Our target was VapC, a ribonuclease from Actinomycetota. The site was a stretch of its beta strand, together with the surrounding loops and helices, and the binder was a nanobody.

The target sequence: MIYLDSCALLKFIKPEPESQALRAWRAALPEGTELLTSDLARLEITRTLHRAGVDPQRIAYFVAQAVRGVYLIDLTSTVLARATAYQTPRLGTLDSLHLATADPFRVGLTAFVTYDSELAKAAADFGLPVHAPA

The starting nanobody: DVQLVESGGGLVQAGGSLRLSCAASGFTFSSYLTYWGRQAPGKGREWVSGISRSGGSTYYADSVKGRFTISRDNAKNTLYLQMNNLKPEDTALYYCARLGRGGEPASYWGQGTQVTVSS

Here is the predicted structure of the unmutated complex.
């Protein structure tokens, strides 16, 4: 299984230096590899596209393209409680939700994909297999 | 067309066991990650246990780890939850779910089966 945060998912719809490497890496994954993210990622991508001035009538299309073929894990009370329990001082609220969403799947994760340096550090400290194709 | 029908709930004494079943139809069951959730009275939904499409990987909430076992039979389109050493705090409506993917149908939940654990 592969977990991707919102910054990684945005690279599927936005041409950035890492976007081509990330797409190539995804295409090279073994057939049947399960891709996961938090349902929060739809909100984060939506807000990012609004801030970037994207036509509001196109945002839903771009969000759907960013998460295409990716499992969306619900934000449950259990996820919120786990995120609340992290004691890491520099871990932001949204990053803590991604970490808490991914944590139950840890045994089966072959990569935790993020380009956010603080989330990457926290994920690595918790023993998640952090990866940032470039 | 999507249906998830849970069964096997009931009243059980603390320390007892139950096996829940979830019959799936109206979609390709073997193509989806599936999970069990629960909702206790007056509480929000809680994720309990998930399983990969093949059944090769299983996942558990900390509160049930070591006591509950998730499994699936893709030939029978059925998801299972074996619940051992049940506690009063396990009392809830248990439901199975098909996890949604982007560009595909949204997540779908069954109506649930009631589990009541008496002290």
């Amino acid at each position: 299984m592969i977990y991707l945060d919102s910054c990684a998912l945005l690279k599927f719809i936005k041409p950035e230096p890492e976007s081509q490497a990330l797409r190539a890496w995804r295409a090279a994954l073994p057939e049947g590899t399960e891709l996961l993210t938090s349902d929060l990622a739809r909100l984060e991508i939506t807000r990012t596209l609004h801030r970037a001035g994207v036509d509001p009538q196109r945002i839903a299309y771009f969000v759907a393209q960013a998460v295409r073929g990716v499992y969306l894990i619900d934000l449950t009370s259990t996820v919120l409680a786990r995120a609340t329990a992290y004691q890491t001082p520099r871990l932001g609220t949204l990053d803590s939700l991604h970490l808490a969403t991914a944590d139950p799947f840890r045994v089966g994760l072959t990569a935790f994909v993020t380009y956010d340096s603080e989330l990457a550090k926290a994920a690595a400290d918790f023993g998640l297999p952090v990866h940032a194709p470039a | 067309d999507v249906q998830l029908v849970e069964s096997g709930g009931g009243l059980v004494q603390a320390g007892g066991s139950l096996r829940l079943s979830c019959a799936a139809s109206g979609f390709t069951f073997s193509s989806y990650l599936t999970y069990w959730g629960r909702q206790a009275p007056g509480k929000g939904r809680e994720w309990v246990s998930g399983i990969s499409r093949s059944g090769g990987s299983t996942y558990y909430a900390d509160s049930v780890k070591g006591r509950f076992t998730i499994s699936r039979d893709n030939a029978k389109n059925t998801l299972y939850l074996q619940m051992n050493n049940l506690k009063p705090e396990d009392t809830a409506l248990y439901y199975c779910a098909r996890l949604g993917r982007g560009g595909e149908p949204a997540s779908y939940w069954g109506q649930g089966t009631q589990v009541t654990v008496s002290s």

Every structure and every change in binding here was computed, not measured. Residues are numbered sequentially, without an antibody numbering scheme, and each candidate was made from the best design so far, the parent.

At the start, the binder's CDR3 ran along target residues G69 to I73, with G100 and G102 making backbone hydrogen bonds and L99 and R101 resting against target Y71. CDR1 also met Y71 and reached target D74, while R53 in CDR2 formed a salt bridge with target E34. The binder's W47 and Y59 both leaned on target F105.

## Candidate 1

We began with S to W at position 31 and G to D at position 102. This mutant was predicted to bind less avidly than the parent. Binder S31 had made a backbone hydrogen bond to target Y71, and G102 had paired with the backbone of target G69 and V70. No reliable pose emerged, and neither mutation could be blamed alone.

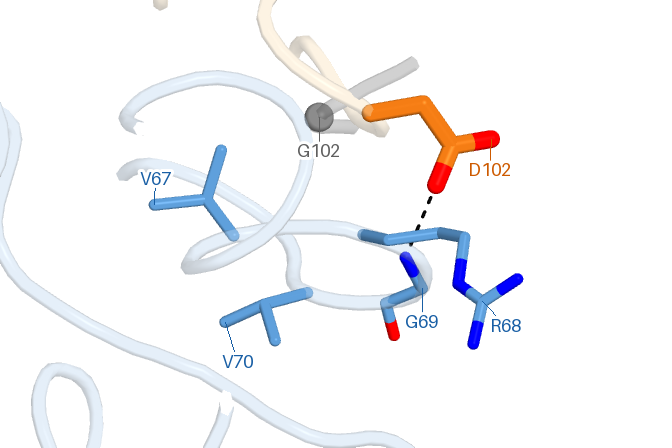
G to D at position 102, with the old residue in gray, the new in orange, and target V67 to V70 in blue. Each close-up shows one of several predicted models, with close polar atoms joined by dashes; the text follows the consensus of the predictions, so the two can differ.

## Candidate 2

Consider S to D at position 31 with R to F at position 53, which greatly worsened predicted binding. Phenylalanine could not reproduce the arginine's salt bridge to target E34 or its hydrogen bond to the backbone of target G32. That was a plausible cost, but the pose was uncertain and two residues had changed.

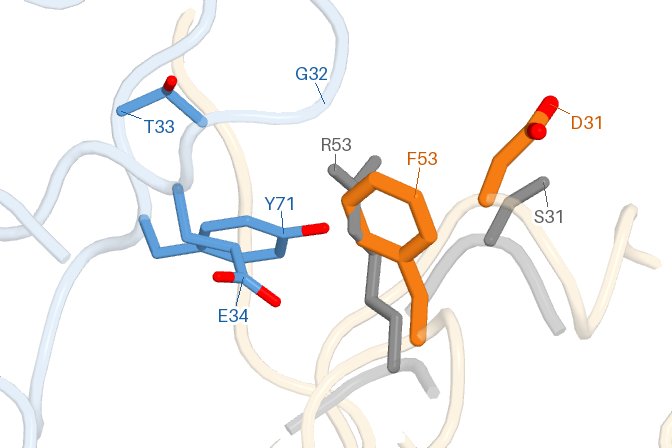
R to F at position 53 and S to D at position 31, with target G32, T33, E34 and Y71.

## Candidate 3

When G to V was introduced at position 102, the modelled complex was far weaker, and the nanobody could not be placed with confidence. Glycine had lain backbone to backbone with target G69 and V70. A branched side chain probably obstructed that close approach, or the loop shape it required.

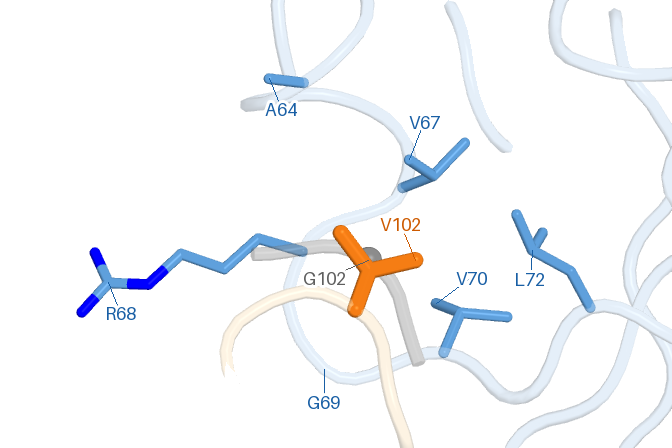
G to V at position 102, with target residues including V67, G69 and V70.

## Candidate 4

S to R at position 57, in CDR2, was likely neutral for binding, and the parent stayed. Serine had made no lasting contact, whereas arginine reached target G108, as did binder Y59. Elsewhere, binder R45 gained a backbone hydrogen bond to target T78, and R53 lost its packing against target E34. Added contacts did not guarantee a better design.

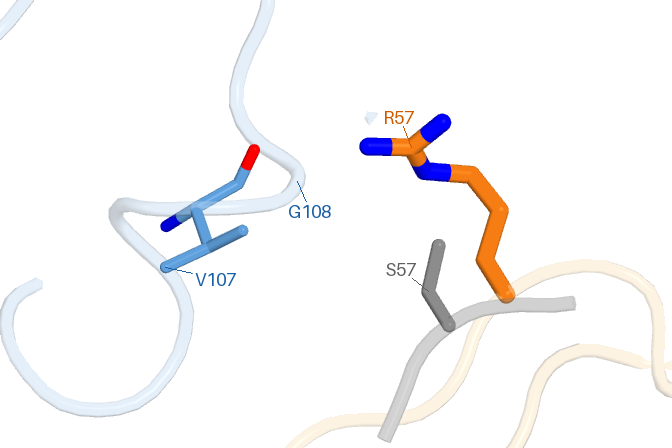
S to R at position 57, with target V107 and G108.

## Candidate 5

The mutant with G to Y at position 102 was expected to bind far less avidly than the parent, and it had no dependable pose. Acidic, branched and aromatic replacements had now all appeared in poorer designs, suggesting that pairing with target G69 and V70 relied on glycine's small size or flexibility.

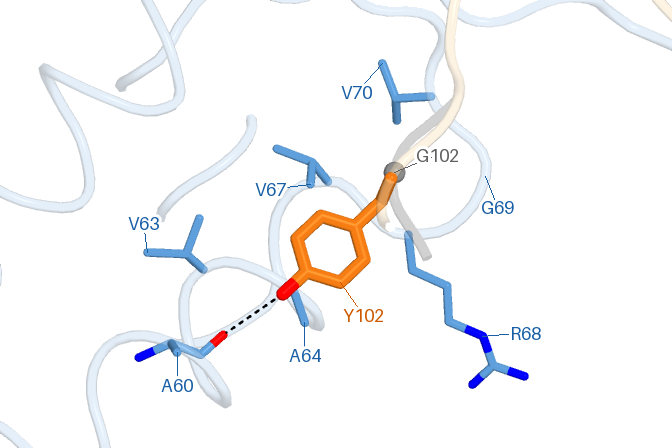
G to Y at position 102, with target residues including A64, V67, G69 and V70.

## Candidate 6

Take L to D at position 99, in CDR3, which sharply worsened computed binding. Leucine had rested against target Y71 and I73. There was no trustworthy new pose, but burying a carboxylate on that nonpolar patch would presumably have stripped away its water with little in return.

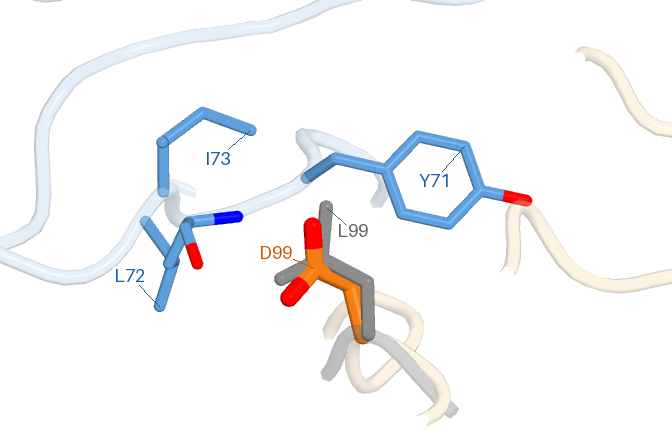
L to D at position 99, laid onto the parent's pose, with target Y71, L72 and I73.

## Candidate 7

With R to Q at position 101, the predicted complex was weaker. This CDR3 arginine had stretched across target G69, V70 and Y71. The shorter glutamine may have covered that surface less well, although its placement was too uncertain to tell.

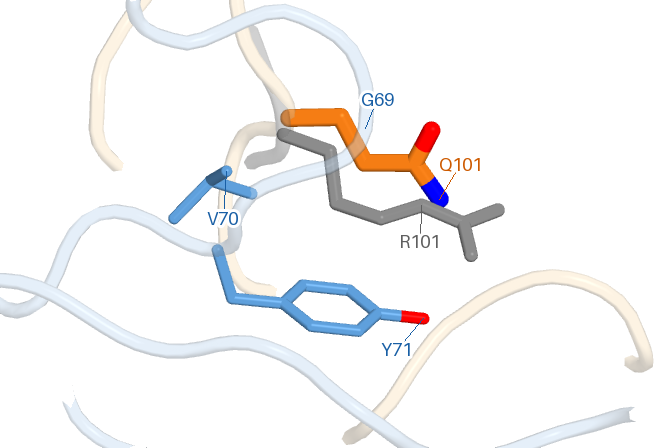
R to Q at position 101, with target G69, V70 and Y71.

## Candidate 8

S to D at position 31 with G to E at position 103 was predicted to be neutral for binding, and the pair was not kept. Binder D31 preserved the backbone hydrogen bond to target Y71, while E103 only grazed target R68 and G69. New hydrogen bonds to target D74 and T78 came with lost packing on target G32, E34 and G69, and these may have cancelled out.

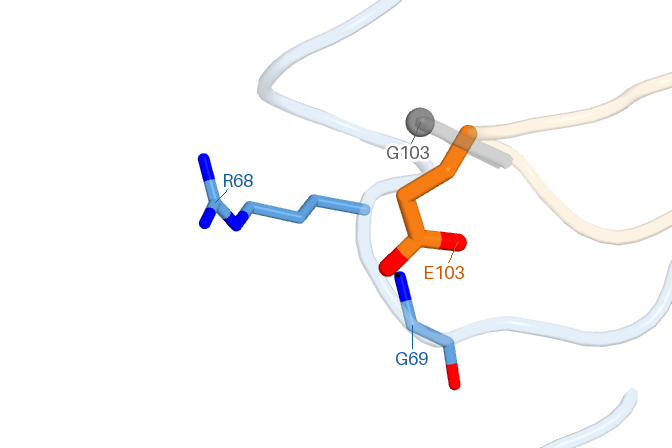
G to E at position 103, with target R68 and G69.

## Candidate 9

The mutant with L to P at position 99 was predicted to bind far more avidly, and it became the parent. Proline kept leucine's contact with target Y71 but gave up I73. Meanwhile, binder L33 settled against target E34, and binder Y59 against target G108.

Those contacts hardly explained so large a gain. Proline restricts the backbone and, unlike aspartate, brings no charge to this patch, so it may have held CDR3 in a shape suited to the strand.

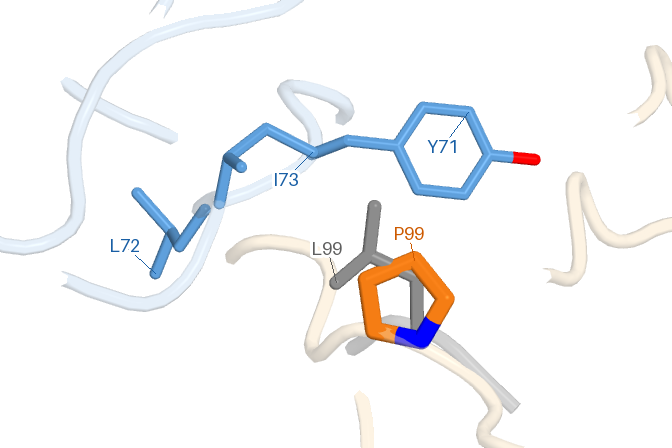
L to P at position 99, with target Y71, L72 and I73.

## Candidate 10

Now consider S to D at position 31 with S to K at position 57, which improved predicted binding. Both were carried forward. Binder D31 retained the backbone hydrogen bond to target Y71, and K57 brushed target V107 and G108, where serine had made no steady contact.

The clearer changes lay elsewhere. Binder W47 gained a backbone hydrogen bond to target T78 and binder S107 bonded to target D74, while L33 left target E34. Neither mutation could claim the credit alone.

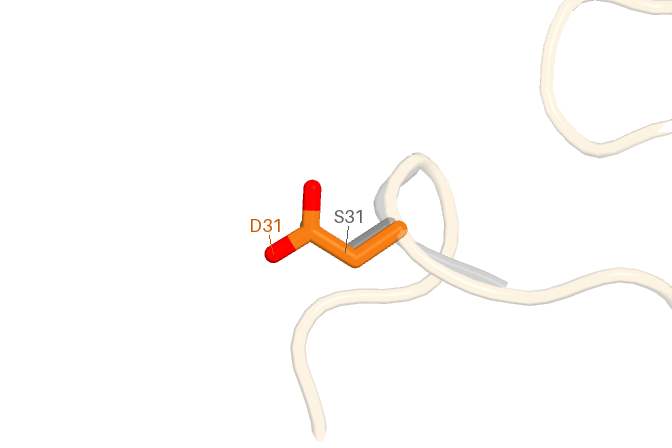
S to D at position 31, with no target residue near enough to be drawn.

## Candidate 11

When Y to H at position 32 and L to I at position 33 were introduced into CDR1, the modelled complex was much weaker. Histidine skimmed target Y71, as tyrosine had. Isoleucine kept leucine's packing and backbone hydrogen bond there and added target E34, while binder P99 reached target I73. The contacts did not account for this loss.

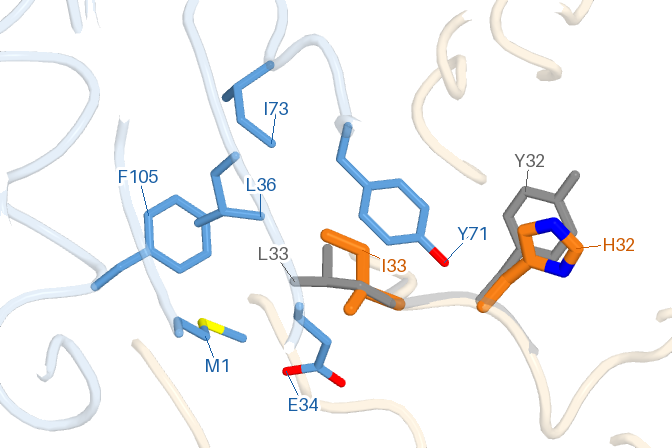
Y to H at position 32 and L to I at position 33, with target residues including E34, Y71 and F105.

## Candidate 12

R to Y at position 53 was likely detrimental to binding. Tyrosine still lay against target G32 and E34 and kept the backbone hydrogen bond to E34, but arginine's bond to the G32 backbone was gone. More distant losses may also have mattered, including the bond from binder W47 to target T78 and a salt bridge between binder D62 and target R82.

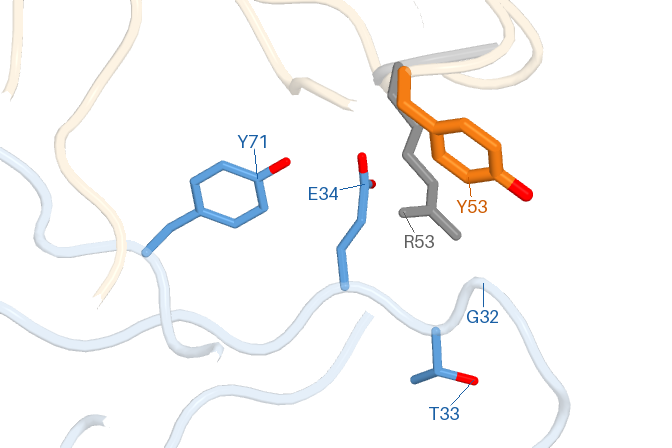
R to Y at position 53, with target G32, T33, E34 and Y71.

## Candidate 13

The mutant with S to D at position 107, in CDR3, was expected to bind much less avidly than the parent. Serine's hydroxyl had hydrogen-bonded to target D74. Aspartate would have set one negative charge beside another, so repulsion was a reasonable explanation, though no reliable pose was available to support it.

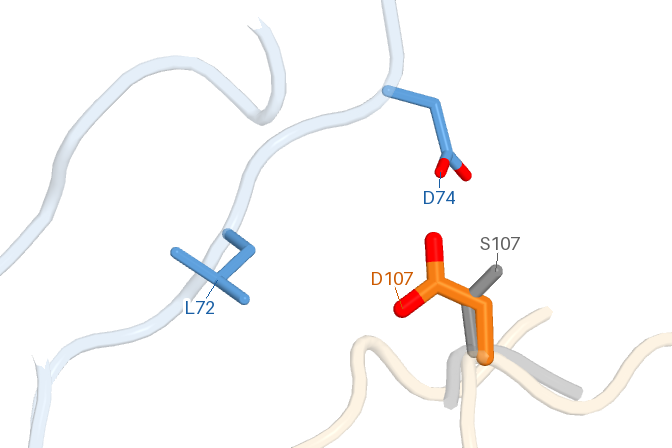
S to D at position 107, laid onto the parent's pose, with target L72 and D74.

## Candidate 14

Consider G to E at position 103 by itself, which greatly improved computed binding and gave us a new parent. Glycine had just grazed target A64, and glutamate touched A64 and Q65 only lightly. However, binder P105 now met target R42 and binder W109 met target T76, while P99 and R101 lost their packing on target Y71 and G69, respectively.

The benefit may therefore have come from CDR3 resettling. This mutation had been part of a neutral pair in candidate 8, before the binder had P99 and K57, so its value apparently depended on the surrounding sequence.

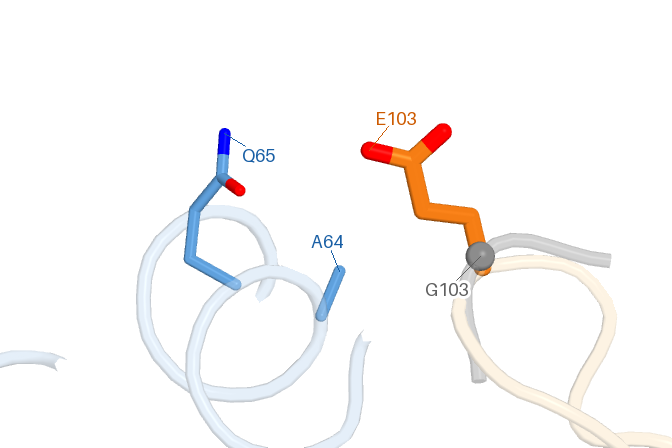
G to E at position 103, with target A64 and Q65.

## Candidate 15

When S to N was introduced at position 52, in CDR2, the predicted complex was about as tight as before, and the parent stayed. Serine had been at the fringe of target E34, and asparagine stayed peripheral to E34 and M1. Neighbouring binder R53 regained its salt bridge to target E34 and added packing, without evident benefit.

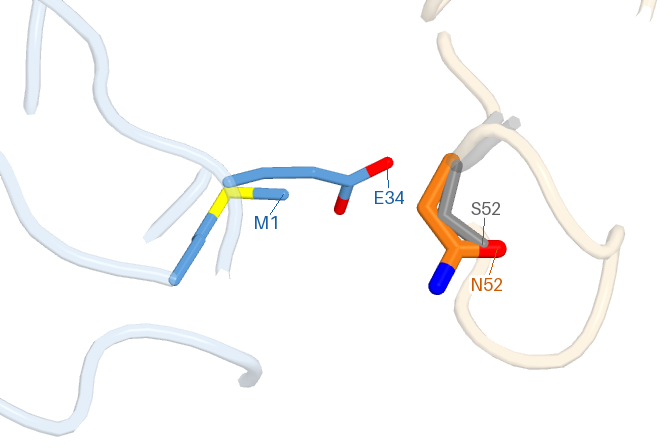
S to N at position 52, with target M1 and E34.

## Candidate 16

Y to Q at position 59 with E to Y at position 103 was predicted to be strongly detrimental to binding. Binder Y59 had spanned target M1, P104, F105, V107 and G108, but glutamine kept only M1. The new Y103 pressed against target A64 and hydrogen-bonded to Q65, while binder Y35 and R45 lost bonds to the backbones of target D74 and S77. Uncovering the hydrophobic patch was a plausible cause, but the two mutations were not tested separately.

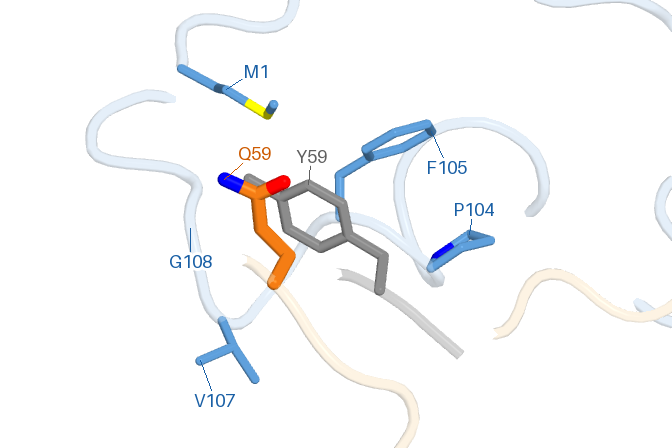
Y to Q at position 59, with target M1, P104, F105, V107 and G108.

## What the target asked of a binder

The best design was candidate 14, predicted to bind far better than the start, with a confidently modelled interface. It carried S to D at position 31, S to K at position 57, L to P at position 99 and G to E at position 103.

Its sequence: DVQLVESGGGLVQAGGSLRLSCAASGFTFSDYLTYWGRQAPGKGREWVSGISRSGGKTYYADSVKGRFTISRDNAKNTLYLQMNNLKPEDTALYYCARPGRGEEPASYWGQGTQVTVSS

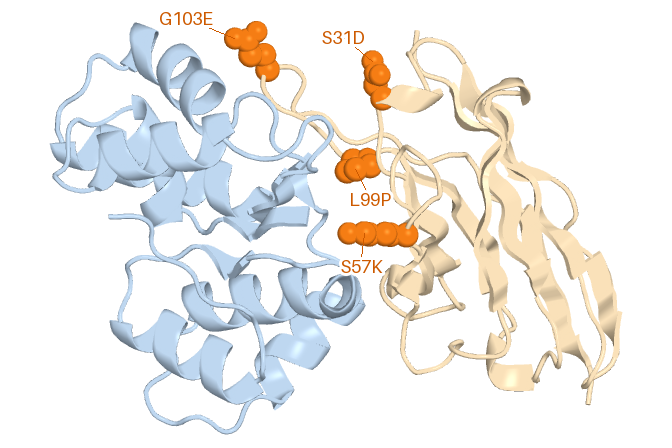
The final complex, with the target in pale blue, the binder in pale orange, and side chains that differ from the start as orange spheres.

The predictions favored a CDR3 that paired closely with the target's backbone, through binder G100 at target L72 and G102 at target V70. Around that pairing, the binder's Y32, L33 and R101 supplied aromatic, aliphatic and long side chains to cover target Y71. The aromatic W47 and Y59 covered the hydrophobic patch at target P104 and F105, and the hydroxyls of Y35 and S107 served target D74, with binder W109 packed alongside. At the edges, binder R53 hydrogen-bonded to target G32, and the backbone of R45 to target S77.

The largest predicted gains came from proline at binder position 99 and, in the later background, glutamate at 103, perhaps by shaping the loop. The predictions argued against replacing glycine at 102, placing an acid at 99 or 107, or trading arginine for tyrosine at 53 or glutamine at 101. Less directly, since the evidence came from paired mutations, they also favored leaving the binder's Y32, L33 and Y59 as they were.